The binder covers a mostly helical surface of an archaeal peptidyl-tRNA hydrolase, where leucines and aromatic side chains surround a glutamine, with charged residues alongside and in the neighbouring loops.

Target sequence: MTMVMVTRRDLKLSVGKLAAQCGHAVMECALRAKKEIPRSLEKYRREGARKIVLTVKNLKDLELLYDQVQGYGMICHLVRDAGHTEIPSGTVTVLGIGPASRKEIDKFTSELQLH

Starting nanobody: EVQLVESGGGLVQPGGSLTLSCAASGSISSFNTMTWYRQAPGKKRELVAGIFSDGKISFMDSVKGRFTISRDNAKNSVYLQMNSLRAEDTAVYYCAALLFKGKDLSAYWGQGTLVTVSS

Co-folded model of the target and the binder:
Amino acid sequence: MTMVMVTRRDLKLSVGKLAAQCGHAVMECALRAKKEIPRSLEKYRREGARKIVLTVKNLKDLELLYDQVQGYGMICHLVRDAGHTEIPSGTVTVLGIGPASRKEIDKFTSELQLH
Amino acid sequence: EVQLVESGGGLVQPGGSLTLSCAASGSISSFNTMTWYRQAPGKKRELVAGIFSDGKISFMDSVKGRFTISRDNAKNSVYLQMNSLRAEDTAVYYCAALLFKGKDLSAYWGQGTLVTVSS
Repeated sequence: MTMVMVTRRDLKLSVGKLAAQCGHAVMECALRAKKEIPRSLEKYRREGARKIVLTVKNLKDLELLYDQVQGYGMICHLVRDAGHTEIPSGTVTVLGIGPASRKEIDKFTSELQLH
Repeated sequence: EVQLVESGGGLVQPGGSLTLSCAASGSISSFNTMTWYRQAPGKKRELVAGIFSDGKISFMDSVKGRFTISRDNAKNSVYLQMNSLRAEDTAVYYCAALLFKGKDLSAYWGQGTLVTVSS
């Protein structure tokens, strides 16, 4: 079991901002998993709650990835910044995917660059 | 360079049928997912149907039972069969793929083909 956070290279977020945005993604994915796949969430937690941060170039790529992952039926969440800091309100920052099996997540993410 | 080209759009009466095709300039078998989107004037682009690398197929609820999707890897093509068309299906239809360009995953979109459902 793993969880992936996909970030945008074109935003150039500070380390602290990026960490907060990834935190939002983890929270929303875990909350959905608790409601929809609670046994799989427990397995994910028992295995050590593995998390990987990956990147795509820009918003266009991130949004298509989100649509395809969502259409496939995996748990995912698209994080939007509240606009209190270095970027405009409503900016899409991070896509959270999972928790899901590594085999399923790899179908969409195996070639992506690490952050 | 990868190019996606849609065809098959046109004017059709309500209840009619159209087949859209999306031809790719690369091998479709190397793509993770091929999807169809549509965009009506003044509306957001919406995902209509997808065919995934493992052969799983998905549809938006409003087209389930009316639309089908298939892939022909030999022709690098994906087809969207649209039956029982309604005025609400009027839109520009786009195919899209996520492909690797070097080390980057990139979104590729076709130019779109117009479907008009009107009496």

Numbering runs sequentially along each chain, without an antibody scheme. All structures and outcomes are computed, with binding predicted from a model's scoring of the interface rather than measured. Each candidate is made from the template, the best design up to that point.

## Candidate 1: L98E

L98E, in CDR3, is predicted to bind far worse than the template. The leucine rests against target L64, L65 and Q68, whereas the glutamate variant cannot be placed reliably. Burying a charge beside leucines is the likely cost.

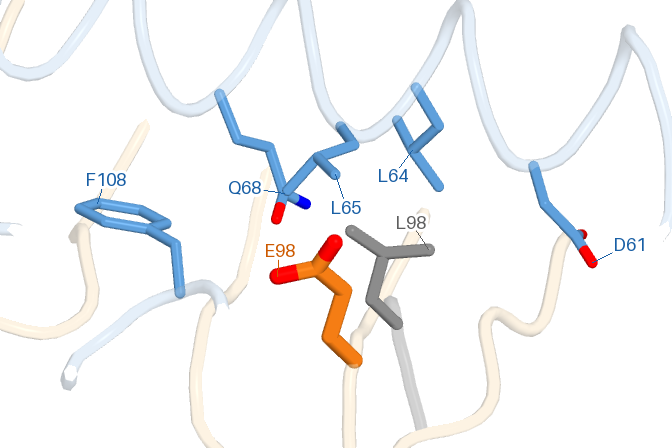
L98E laid onto the template's pose, with the old side chain gray, the new one orange and target residues including L64, L65 and Q68 blue. In every panel, a dashed line is a polar contact in that particular model; the description keeps to bonds found in a majority of the models.

## Candidate 2: F52I+F100M

F52I+F100M is expected to be a weaker binder. In the template, F52 in CDR2 lies against target Q68, G71, Y72 and F108, and F100 in CDR3 meets target E111. The variant's pose is uncertain. Losing either ring could be responsible.

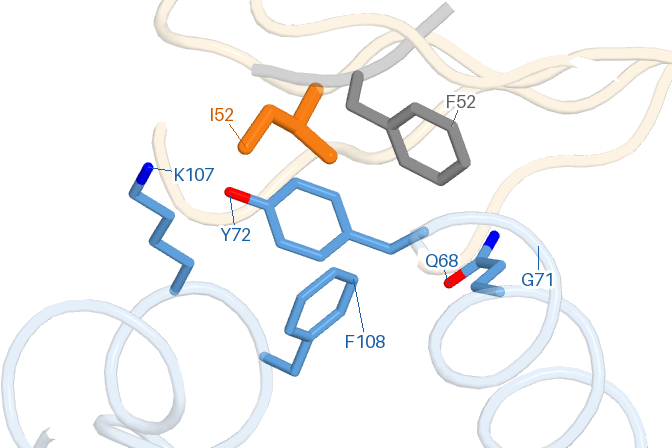
F52I with target Q68, G71, Y72 and F108.

## Candidate 3: D104S

Predicted binding is weaker with D104S. This CDR3 aspartate forms a salt bridge with target R9 and leans on target K57. No dependable pose emerges with serine, which suggests that negative charge helps anchor the loop near these basic residues.

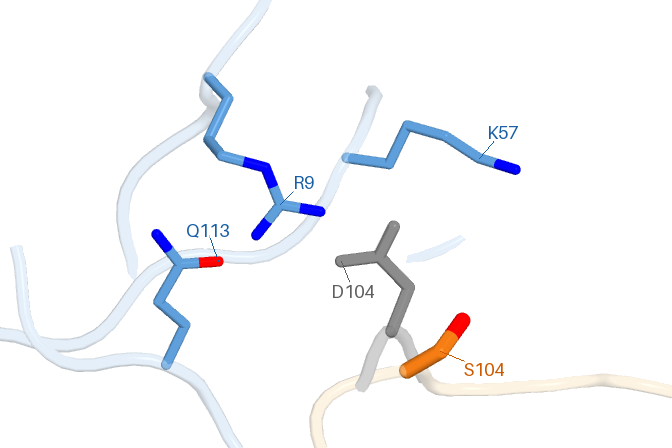
D104S with target R9, K57 and Q113.

## Candidate 4: F52L+F100D

F52L+F100D is far inferior by the score. Both rings are again removed, and the binding mode is unresolved. Aspartate may also repel target E111, which could explain the larger drop, but the edits cannot be judged separately.

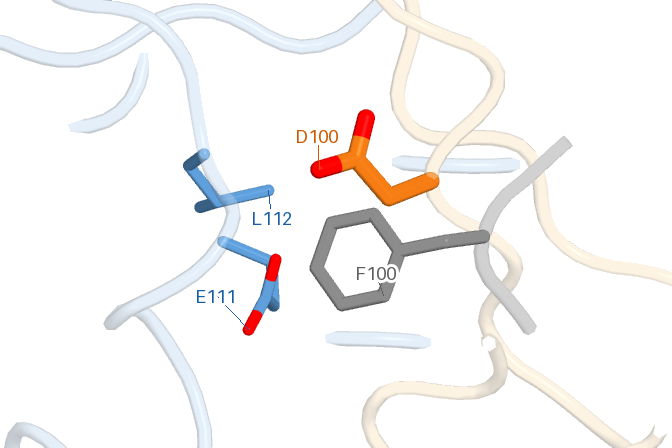
F100D with target E111 and L112.

## Candidate 5: D54K+A97Y

D54K+A97Y is predicted to weaken binding. D54 in CDR2 hydrogen-bonds to target Y72 and pairs with target K107, while A97 in CDR3 only grazes target L64 and Q68. The variant has no reliable pose. Lysine may repel target K107, tyrosine may crowd the base of CDR3, or both.

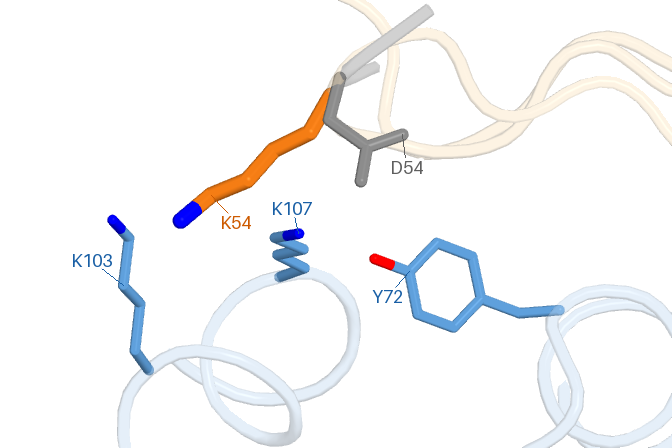
D54K laid onto the template's pose, with target Y72, K103 and K107.

## Candidate 6: T33Y+A97G

T33Y+A97G leaves predicted binding about the same. In CDR1, Y33 keeps the threonine's packing against target Q68 and adds a backbone hydrogen bond to it. Binder G97 stays as marginal as the alanine, and binder D54 loses its packing with target Y72 and K107. Gains and losses may cancel, and the starting design remains the template.

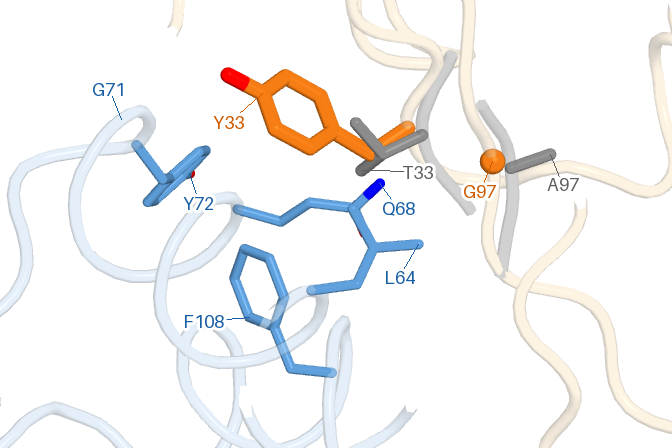
T33Y+A97G with target L64, Q68, Y72 and F108.

## Candidate 7: F52S

F52S is expected to be a far weaker binder. This edit isolates the CDR2 ring, and without it the nanobody cannot be positioned with confidence. A small polar serine presumably leaves the patch around target Y72 and F108 uncovered.

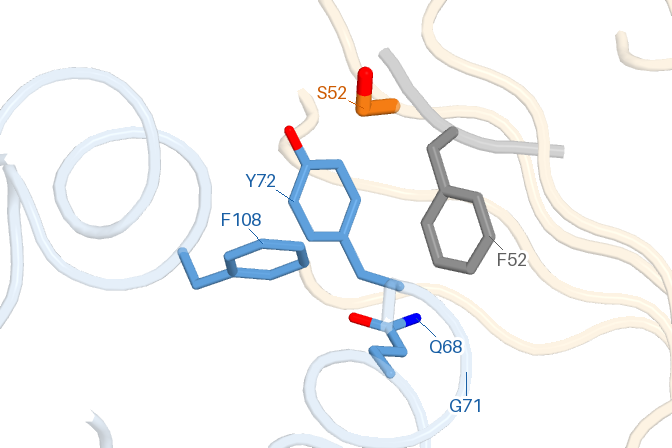
F52S with target Q68, G71, Y72 and F108.

## Candidate 8: L98I

L98I is predicted to bind better and becomes the template. Of the leucine's target partners, L64, L65 and Q68, isoleucine keeps only Q68. Binder T33 gains a hydrogen bond to that glutamine, binder L105 trades target K57 and L112 for L64, and binder Y37 loses its packing there. The branched, still nonpolar side chain may reseat CDR3, though the contacts do not clearly explain the gain.

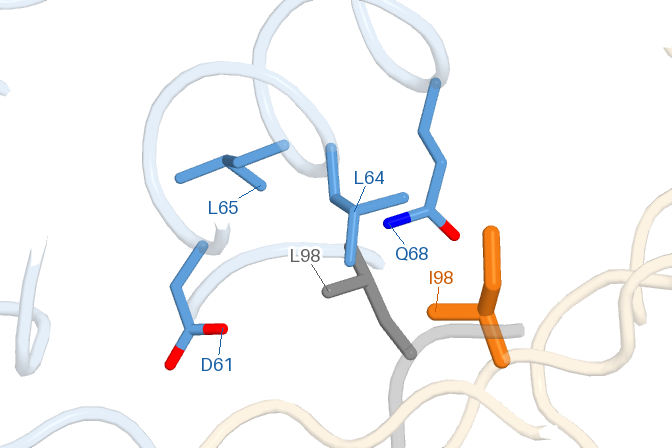
L98I with target D61, L64, L65 and Q68.

## Candidate 9: K56D

Predicted binding is stronger with K56D, which is carried forward. The CDR2 lysine lies against target Y72 and hydrogen-bonds to its backbone; aspartate instead forms a salt bridge with target K107. Replacing a like charge with an opposite one probably accounts for the gain. Binder F52 also shifts from target Q68 and G71 toward K107, while framework residues Y37 and L47 engage target Q68.

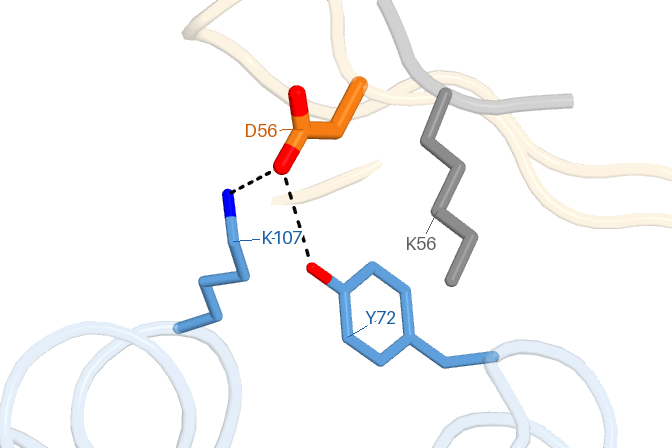
K56D with target Y72 and K107.

## Candidate 10: A107G

A107G is inferior by the score. This CDR3 alanine only brushes target L64, and glycine makes similarly faint contact. Nearby, binder L105 moves from target L64 to D61. A looser loop with poorer nonpolar packing is a plausible cause.

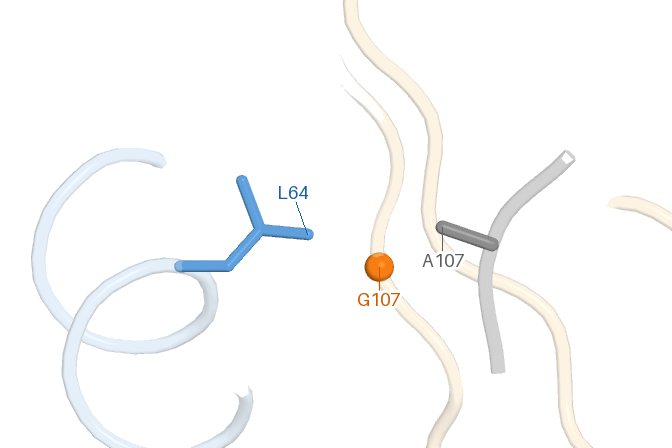
A107G with target L64.

## Candidate 11: T33I+K103G

T33I+K103G is predicted to strengthen binding greatly, and both edits enter the template. Binder I33 packs against target Q68, which the threonine scarcely reaches in the preceding template. In CDR3, G103 gives up the lysine's packing with target Q113 but keeps the backbone-to-backbone hydrogen bond and extends that pairing to target E111. Binder T35 also bonds to target Q68, and binder F100 reaches target L65. Glycine may let the loops align more closely, but neither edit can be credited alone.

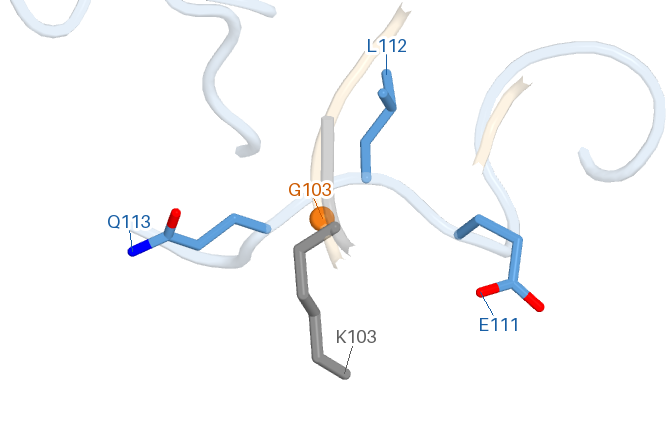
K103G with target E111, L112 and Q113.

## Candidate 12: G103R

With G103R, predicted binding is far weaker. Arginine lies against target L112 and Q113 and retains the backbone bond to Q113, but, like the earlier lysine, lacks the one to target E111. The bond from binder T35 to target Q68 also disappears. The position seems to need glycine's backbone freedom more than extra side-chain contact.

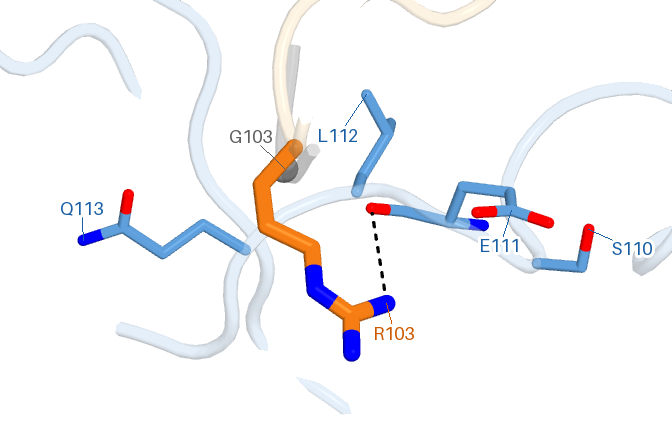
G103R with target E111, L112 and Q113.

## Candidate 13: G102P

G102P is predicted to bind worse. Both residues merely skim target E111, but their CDR3 neighbours change. G103 loses its backbone bond to target Q113 and gains one to target R9, while binder D104 loses its salt bridge with R9 and approaches the like-charged target D61. The rigid proline probably distorts the loop.

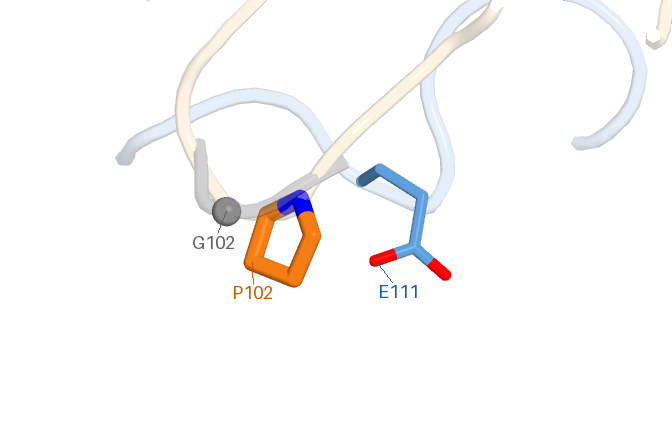
G102P with target E111.

## Candidate 14: D56E+K101R

D56E+K101R is level with the template by the score and is not kept. Binder E56 preserves the hydrogen bond to target Y72 and the salt bridge with target K107, suggesting that charge matters more than length here. In CDR3, R101 hardly meets target E111, just like the lysine.

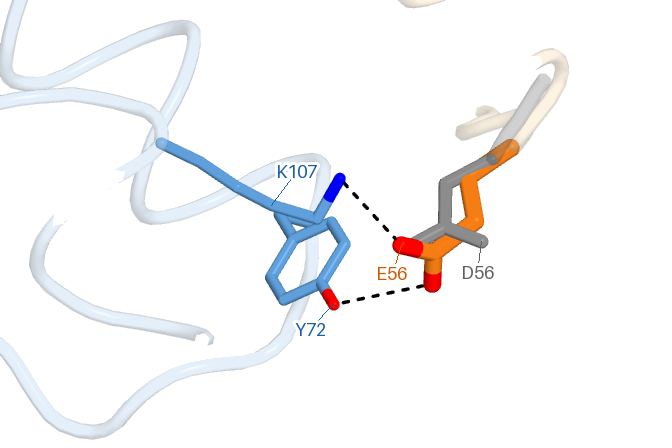
D56E with target Y72 and K107.

## Candidate 15: S58Y

S58Y is expected to bind about as well as the template, which stands. The CDR2 serine sits against target G71; tyrosine also reaches target Y72 and hydrogen-bonds to target Q68. These additions may be offset as binder L47 loses its packing with target D67 and Q68, and binder D56 with target Y72.

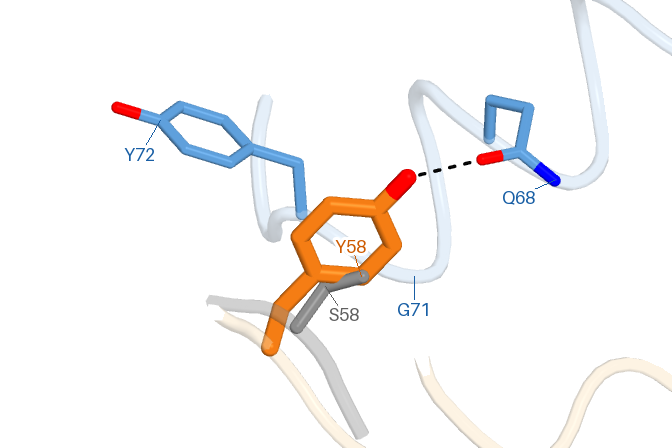
S58Y with target Q68, G71 and Y72.

## Candidate 16: F59I

Predicted binding is essentially unchanged by F59I, and the edit is not retained. Either side chain at this CDR2 position makes only glancing contact with target G71, so it probably contributes little to the interface.

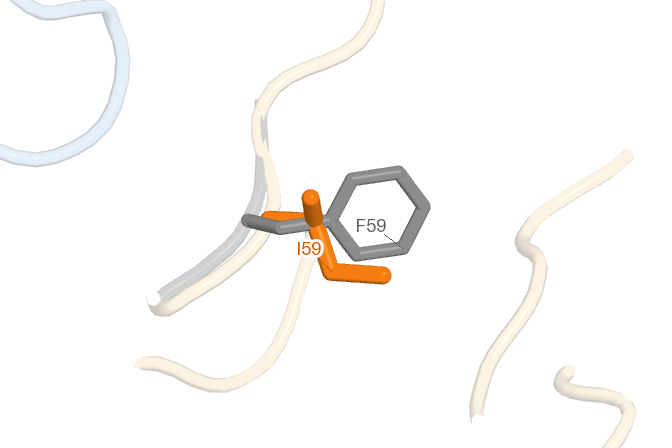
F59I, with no target residue close enough to be drawn.

## The final design and the target's preferences

The best design is candidate 11, which carries T33I+K56D+L98I+K103G and is predicted to bind far better than the start, with a confidently modelled interface.

Final sequence: EVQLVESGGGLVQPGGSLTLSCAASGSISSFNIMTWYRQAPGKKRELVAGIFSDGDISFMDSVKGRFTISRDNAKNSVYLQMNSLRAEDTAVYYCAAILFKGGDLSAYWGQGTLVTVSS

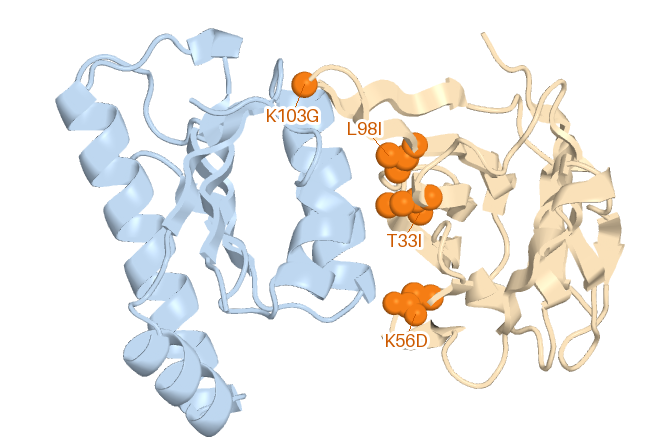
The final complex, with the target pale blue, the binder pale orange and side chains that differ from the start as orange spheres.

Over the target helix bearing L64, D67 and Q68, the predictions favor nonpolar packing mixed with neutral hydrogen bonds. Binder I33 and I98 rest on the glutamine, T35 and Y37 bond to it, and framework L47 and W109 add cover along the helix. They favor phenylalanine at binder position 52, against target Y72 and F108. Binder F100 covers target L65, F108 and E111, though it is never edited alone.

Acidic side chains are favored opposite the target's basic residues: binder D54 and either aspartate or glutamate at 56 for target K107, and binder D104 for target R9. Glycines at binder positions 102 and 103 appear to let CDR3 pair its backbone with target E111 and Q113.

In the binder, the predictions disfavor an acid at 98, a small polar residue at 52, loss of the acid at 104, proline at 102, arginine at 103 and glycine at 107. Positions 58, 59 and 101 tolerate the edits tried, with no predicted gain.